An arginine with aromatic neighbours sits on the exposed strands of ribosome-binding factor A from Desulfobacterales, the target of this 120-residue nanobody. Changes to the nanobody were tried in turn, each on the best design so far, called the baseline. All structures and outcomes were computed, with the effect of each change judged from a predicted complex and never measured.

Target sequence: MKPFRRADRVAAQIQKILSEILQKEIQDPRLKMVTITRVKLTSDLKFARIYFASISGEERKVTIAAGFKDASGYIKRALSGRLGLRYMPDLQFFYDESYDHASKIFRILKALETDNGDHGTDHRQTEEQ

Starting nanobody: QVQLQESGGGSVQAGGSLRLSCVASGSISNIEWYDWYRQAPGKQRELVAGIDYNDDTKYGDFVKGRFTISRDNAKNTVYLQMDSLKPEDTAVYYCAAVKFLPGGFGEEYWGHGTQVTVSS

The predicted pose of the binder on its target:
């Protein structure tokens, strides 16, 4: 039996449930555009590494971290009620540095939608729309 | 604050072996997890291996038993033994260390990387 099999399954559940909580239950505008990109658990399920990013880009990570800090009690309670674990993992949040490449590509594609028929020029725009 | 220094990279023929080392220094208590990642030109960074504070290990699917992560806590060093190397293993290899902190925001530290080049 691989040592991380249960940890990987629970990590997938946390990612799904936490994404739903952020989308449907959190009203804090600092968390509005946040994506949960990865979750990893220690083999004993005691700690969860939760990686987040924003379509709005890396410059928002301090603001988003403050939002998670303020919402942490609610998030822990809502996750606990849905996971069915004996003990809730300690949630540790990290900004996903790798996400910026995907976000840059997404901004380029959105720019092409607003600039009909134009070829090639990457306009730097704010990521908030 | 944690500093990580990788070593052990270099050039090797296909089928050969290398052992990478990552020495941690600074505020190294409470490091709960070490990872090795790699990044080849034009590709995204990908997990090679990880080891948590219970010494339980995890490997990327492409490893297929060829690599072994281990650590020596007395030396604050994490190793990646790489055997049966293939040209597709050519990449920069990075060590990462993860601290879990009270308050729910951990810290992640990265080394500068060490180049591994595998020739046919």
């Amino acid at each position: 039996m691989k040592p991380f099999r249960r940890a990987d399954r629970v990590a997938a559940q946390i990612q799904k449930i936490l994404s739903e909580i952020l989308q449907k239950e959190i009203q804090d505008p600092r968390l509005k555009m946040v994506t949960i990109t990865r979750v990893k658990l220690t083999s004993d399920l005691k700690f969860a590494r939760i990686y987040f990013a924003s379509i709005s880009g890396e410059e928002r990570k301090v603001t988003i971290a403050a939002g998670f800090k303020d919402a942490s009690g609610y998030i822990k309670r809502a996750l606990s009620g849905r996971l069915g674990l004996r003990y809730m993992p300690d949630l540790q949040f990290f900004y996903d540095e790798s996400y910026d490449h995907a976000s840059k590509i997404f901004r380029i594609l959105k720019a092409l939608e607003t600039d009909n028929g134009d070829h090639g020029t990457d306009h730097r725009q704010t990521e908030e729309q | 604050q944690v500093q990580l220094q990788e070593s052990g990279g270099g050039s090797v023929q296909a089928g050969g072996s290398l052992r990478l080392s990552c020495v941690a220094s600074g505020s190294i208590s409470n490091i709960e997890w070490y990872d090795w990642y790699r990044q080849a030109p034009g590709k995204q960074r990908e997990l090679v291996a990880g080891i948590d504070y219970n010494d339980d290990t995890k490997y990327g699917d492409f490893v297929k038993g060829r690599f072994t992560i281990s650590r020596d806590n007395a030396k604050n060093t994490v190793y990646l033994q790489m055997d049966s190397l293939k040209p597709e293993d050519t990449a920069v290899y990075y060590c990462a260390a993860v601290k879990f902190l009270p308050g729910g925001f951990g810290e992640e530290y990265w080394g500068h990387g060490t180049q591994v080049t595998v020739s046919s």

Numbering runs sequentially along each chain, without an antibody scheme. That arginine, the target's R49, lay near F47, Y51 and F94, with a loop carrying T42, S43 and D44 to one side. The starting nanobody met the strands through CDR1 and CDR3 and the loop mainly through CDR2.

The first trial, N54R+V98M, was predicted to bind far worse. In CDR2, N54 had hydrogen-bonded to the target's D44, while V98 in CDR3 had rested against the target's R49 and F94. Arginine might seem a natural partner for aspartate, but no reliable complex emerged, so neither new side chain could be assessed.

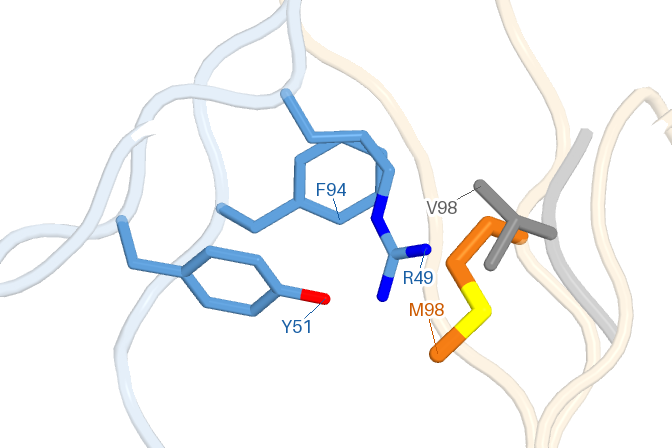
V98M near the target's R49, Y51 and F94, with the old side chain gray, the new one orange and target residues blue. Here and below, any dashes link polar atoms that lie close in one sampled model; a bond that most other predictions lack is treated as absent in the text.

D52K+F105M was also predicted to be strongly deleterious. D52 in CDR2 had hydrogen-bonded to both the side chain and backbone of the target's S43, and F105 in CDR3 had lain against the target's A65, F68 and F93. The variant's placement was uncertain. Lysine cannot accept hydrogen bonds through its side chain as aspartate does, which may have contributed.

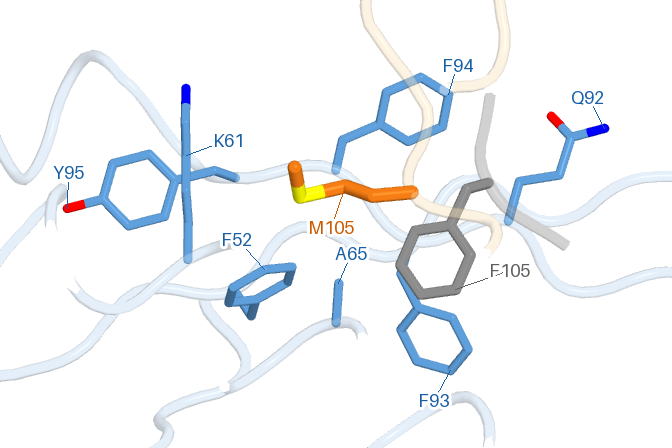
F105M beside target residues including A65, F93 and F94.

For D35G+F100I, the prediction was much weaker binding, again without a dependable binding mode. D35 in CDR1 had formed salt bridges with the target's K40 and R49, and F100 in CDR3 had covered the target's F47, R49, Q92 and F94. Losing a countercharge or a flat ring could each have been costly.

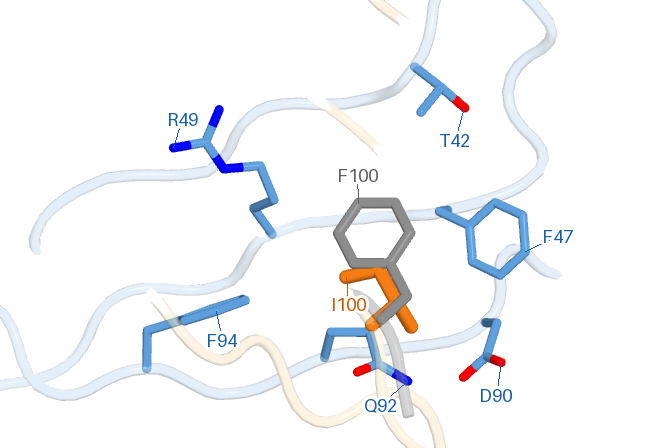
F100I laid onto the earlier design's pose, near the target's F47, R49, Q92 and F94.

K58E+F105N was predicted to bind better and became the baseline. In CDR2, K58 had touched the target's F4 and paired with its D8, whereas E58 formed a salt bridge with the target's K40. N105 only grazed the surface around the target's A65 and F93, where phenylalanine had packed. The nanobody's Y37 gained a hydrogen bond to the target's R38, and its G104 lost a backbone bond to the target's F93. An acid plausibly suited this basic patch, though the two substitutions were not tested separately.

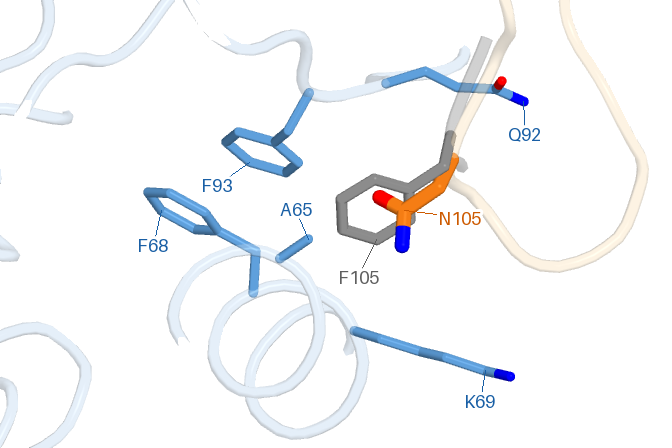
F105N with the target's A65, F68, K69, Q92 and F93.

The next trial, E32H+E58N, was predicted to be neutral, and the baseline stayed. Histidine at CDR1 position 32 leaned on the target's F47 as glutamate had. N58 kept a hydrogen bond to the target's K40, which also regained its salt bridge with the nanobody's D35. That second partner may have offset the charge lost at 58.

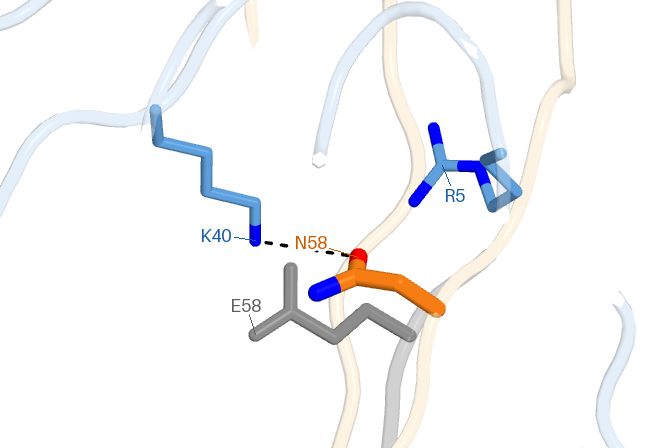
E58N near the target's R5 and K40.

T57Q+N105S was predicted to be very harmful. T57 in CDR2 had brushed the target's R5, and Q57 found no consistent partner. S105, like N105, skimmed the target's A65, Q92 and F93. Elsewhere the nanobody's Y37 lost its bond to the target's R38, and its E108 stopped packing against the target's Y51. The slight contacts at the substituted positions did not explain so large a drop.

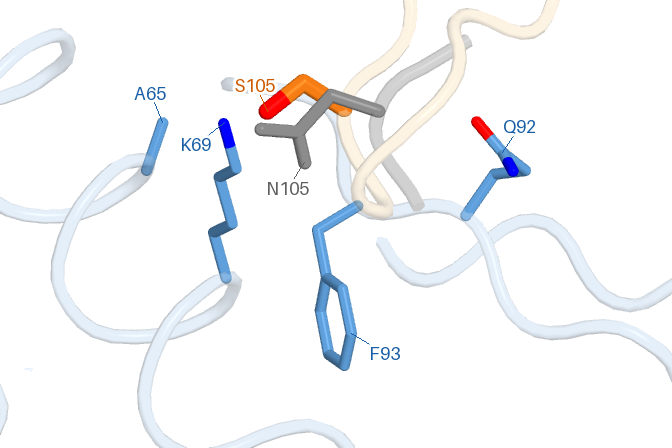
N105S with the target's A65, K69, Q92 and F93.

With D56L+G104F, the nanobody was predicted to bind far worse. In the baseline, D56 of CDR2 formed a salt bridge with the target's R5 and rested on its S43. Leucine touched both but could not pair with the charge. F104 reached the target's K69, S72 and K76, where glycine had made little contact. The added packing may not have repaid the loss of a salt bridge or of glycine's flexibility in CDR3.

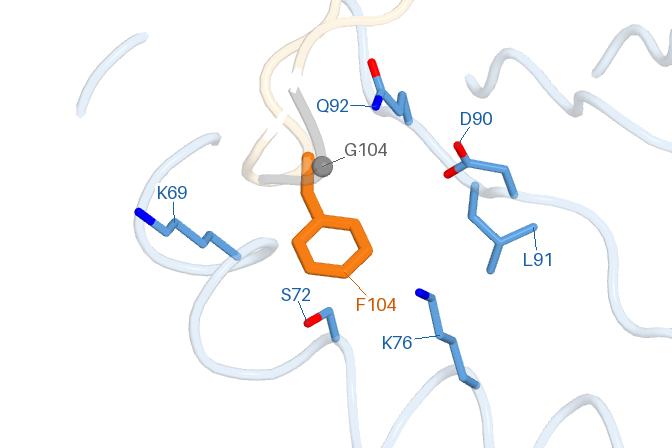
G104F among target residues including K69, S72 and K76.

A large deleterious effect was predicted for D35N+T57I. Asparagine resembles aspartate in shape but lacks its charge, and N35 gave up the salt bridge to the target's R49, keeping only faint contact with its Y51. I57 had no lasting contact. The nanobody's E32 also left the target's F47, and its W33 left L41 and F47. Together with D35G, this suggested that the charge at 35 helped seat CDR1.

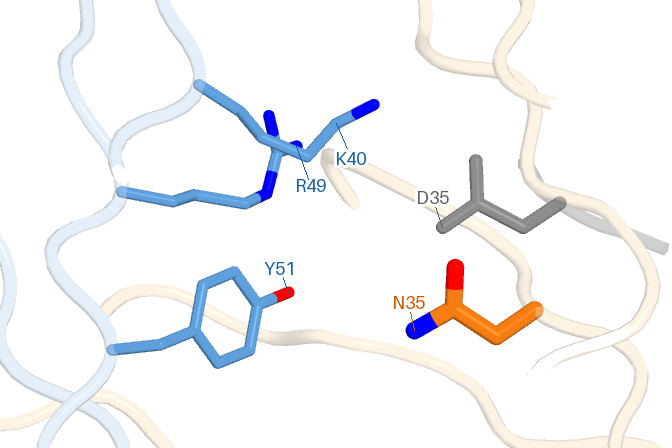
D35N near the target's K40, R49 and Y51.

D56S+G106K was predicted to weaken binding sharply. Serine removed the acid that had paired with the target's R5. Lysine replaced a CDR3 glycine whose backbone had bonded to the target's Q92, where a long side chain may have been hard to accommodate. No trustworthy arrangement was obtained to check either idea.

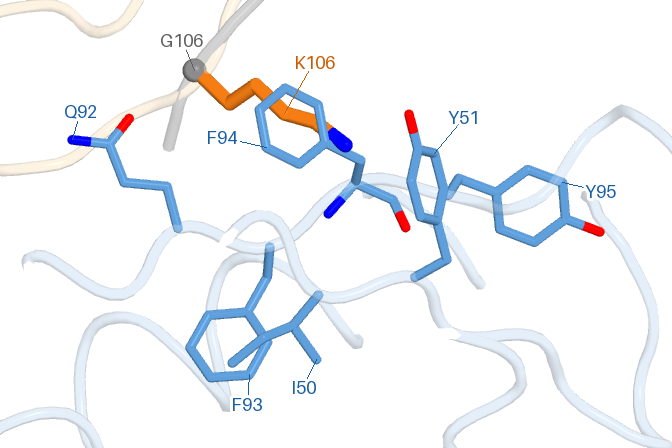
G106K laid onto the earlier design's pose, near the target's Q92, F93 and F94.

Y53I+D56N was likewise predicted to bind far worse. Y53 in CDR2 had lain across the target's T42, D44 and F47 and hydrogen-bonded to D44. Isoleucine, with neither ring nor hydroxyl, held none of these contacts. N56 lost the salt bridge to the target's R5 and scarcely reached its S43. The nanobody shifted and CDR1 lost packing, as might follow from loosening two holds on the same target loop.

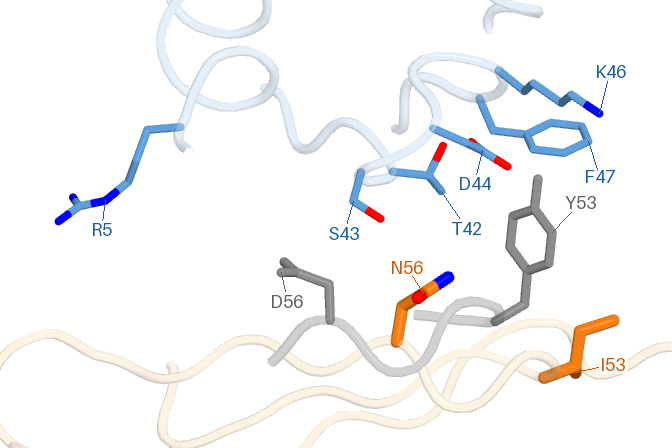
Y53I+D56N with target residues including R5, T42, S43, D44 and F47.

E32R+L101I was predicted to be beneficial, and both substitutions were carried into a new baseline. R32 still packed against the target's F47, and I101 in CDR3 kept the backbone hydrogen bond to the target's Q92, while the nanobody's W33 lost contact with F47. Arginine can stack favorably on an aromatic ring, but the nearly unchanged contacts did not reveal the source of the gain.

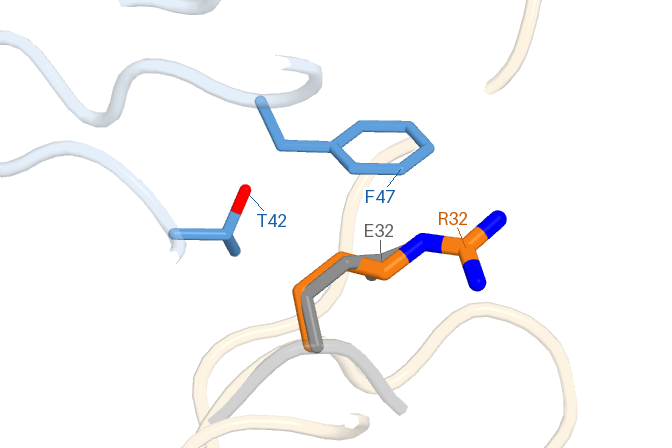
E32R beside the target's T42 and F47.

The prediction for D52H+F100W was far worse binding. Tryptophan kept all of F100's neighbours on the target (F47, A48, R49, D90, Q92 and F94) and added a hydrogen bond to D90. H52, however, traded both bonds to the target's S43 for packing on its T42, and the nanobody's D56 lost its salt bridge to the target's R5. Disruption of CDR2 seemed the likelier cause, although the larger ring could not be cleared.

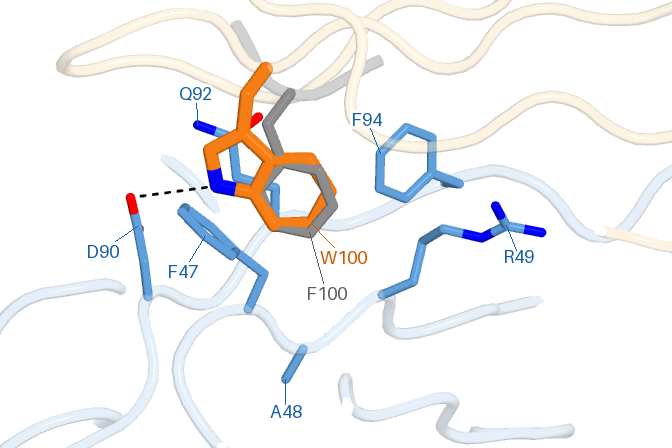
F100W with the target's F47, A48, R49, D90, Q92 and F94.

V98F+F100D was predicted to be severely harmful and gave no credible complex. It enlarged the side chain facing the target's R49 and F94 and replaced the broad ring at 100 with a short acid. Aspartate would cover little of that surface and might be repelled by the target's D90.

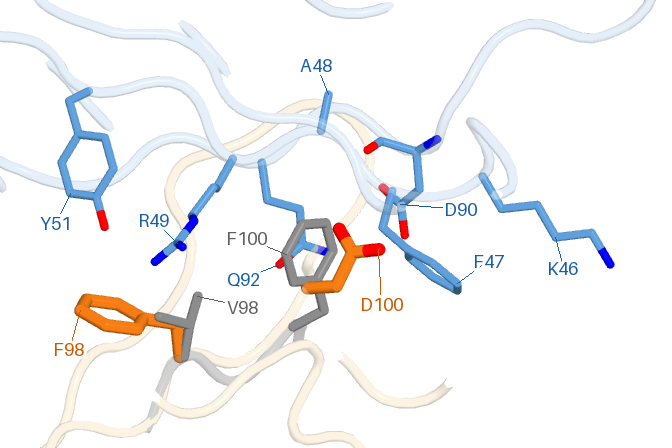
V98F+F100D laid onto the earlier design's pose, near the target's F47, R49, Y51, D90 and Q92.

G106N+E107D was predicted to bind worse. N106 bonded to the backbone of the target's F93 and touched its F94, in place of glycine's backbone bond to the target's Q92. D107 remained peripheral, like E107. Nearby, the nanobody's I101 lost its own bond to Q92, F100 left F94 and E108 stopped packing on the target's Y51. The new contacts apparently came at the expense of CDR3's wider fit.

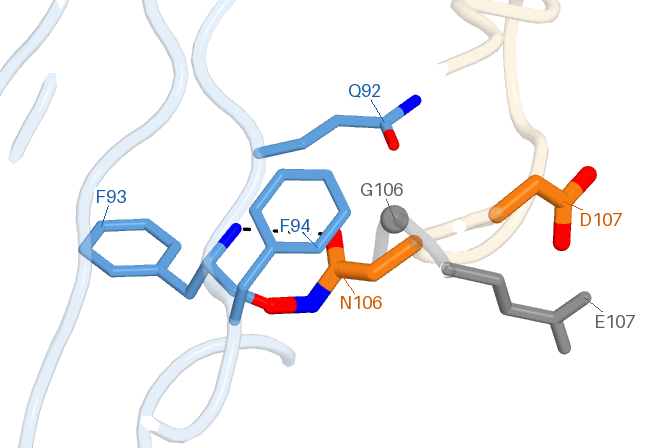
G106N+E107D with the target's Q92, F93 and F94.

N54E+V98Y was predicted to be harmless, with no gain, and was not kept. E54 replaced a hydrogen bond to the target's D44 with a close approach of like charges. Y98 packed on the target's R49 and F94 as valine had, while the nanobody's E108 lost its hold on the target's Y51. Position 98 could therefore accept a ring, so bulk there was an unlikely explanation for the earlier drops with methionine and phenylalanine.

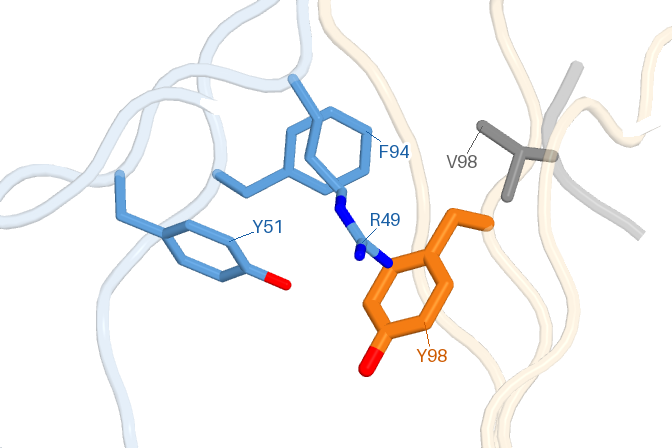
V98Y near the target's R49, Y51 and F94.

Much poorer binding was predicted for W33G+G104S. The large ring of W33 in CDR1 had spanned the target's K40, L41, T42 and R49. Glycine left that surface uncovered, and the nanobody moved. S104 gained a backbone hydrogen bond to the target's Q92, probably small compensation for losing so much packing.

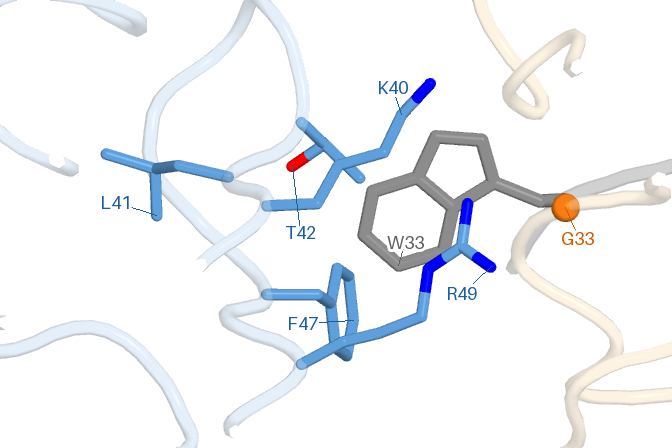
W33G with the target's K40, L41, T42, F47 and R49.

D56G+F100E was predicted to be deleterious. G56 lost the salt bridge to the target's R5 and only brushed its S43. E100 still touched the target's F47 and Q92, but gave up packing on A48, R49 and F94 and brought a negative charge close to D90. Both substitutions removed plausible supports, and their shares could not be separated.

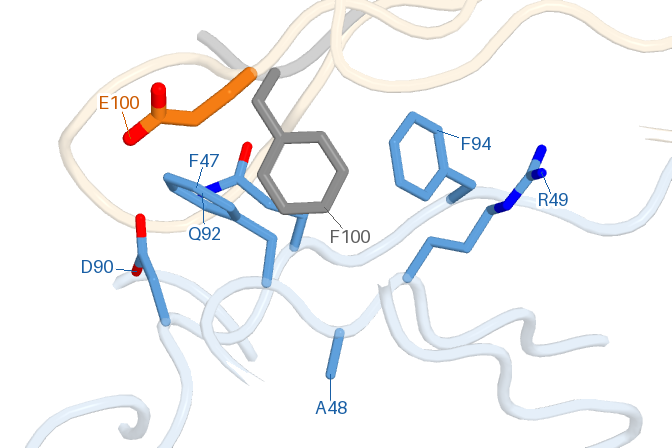
F100E with the target's F47, A48, R49, D90, Q92 and F94.

The best design overall carried E32R+K58E+L101I+F105N. It was predicted to bind far better than the starting nanobody, with a confidently modelled interface.

Final nanobody: QVQLQESGGGSVQAGGSLRLSCVASGSISNIRWYDWYRQAPGKQRELVAGIDYNDDTEYGDFVKGRFTISRDNAKNTVYLQMDSLKPEDTAVYYCAAVKFIPGGNGEEYWGHGTQVTVSS

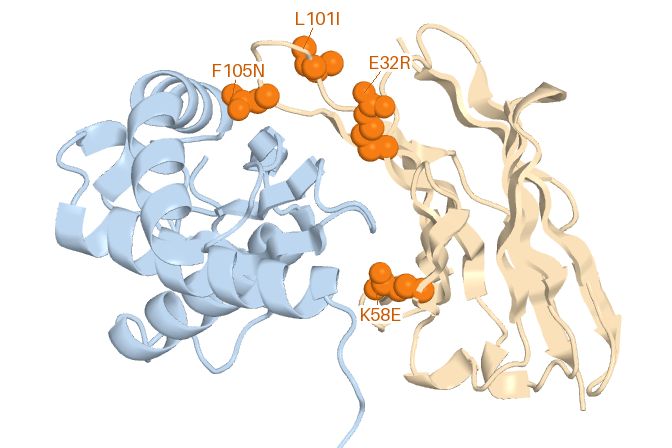
The final complex, with the target pale blue, the nanobody pale orange and side chains that differ from the start as orange spheres.

Since substitutions always came in pairs, the preferences at single positions remain inferences. The predictions favored broad aromatic side chains at the nanobody's 33, 53 and 100, with tryptophan over the target's K40 to T42 and R49, tyrosine against its T42, D44 and F47, and phenylalanine across its F47, R49 and F94. They also favored acids opposite the target's basic residues: D35 facing R49, D56 facing R5 and E58 facing K40, although asparagine was tolerated at 58. The nanobody's D52 supplied a compact hydrogen-bonding partner for the target's S43, and the backbones of I101 and G106 held the target's Q92.

The best design also had arginine at 32 against the target's F47 and asparagine at 105 bonded to the backbone of its A65, while positions 54 and 98 allowed some variation. The predictions argued against shrinking the three aromatics, removing the acids at 35, 52 or 56, placing an acid at 100 beside the target's D90, or adding side chains to the CDR3 glycines at 104 and 106.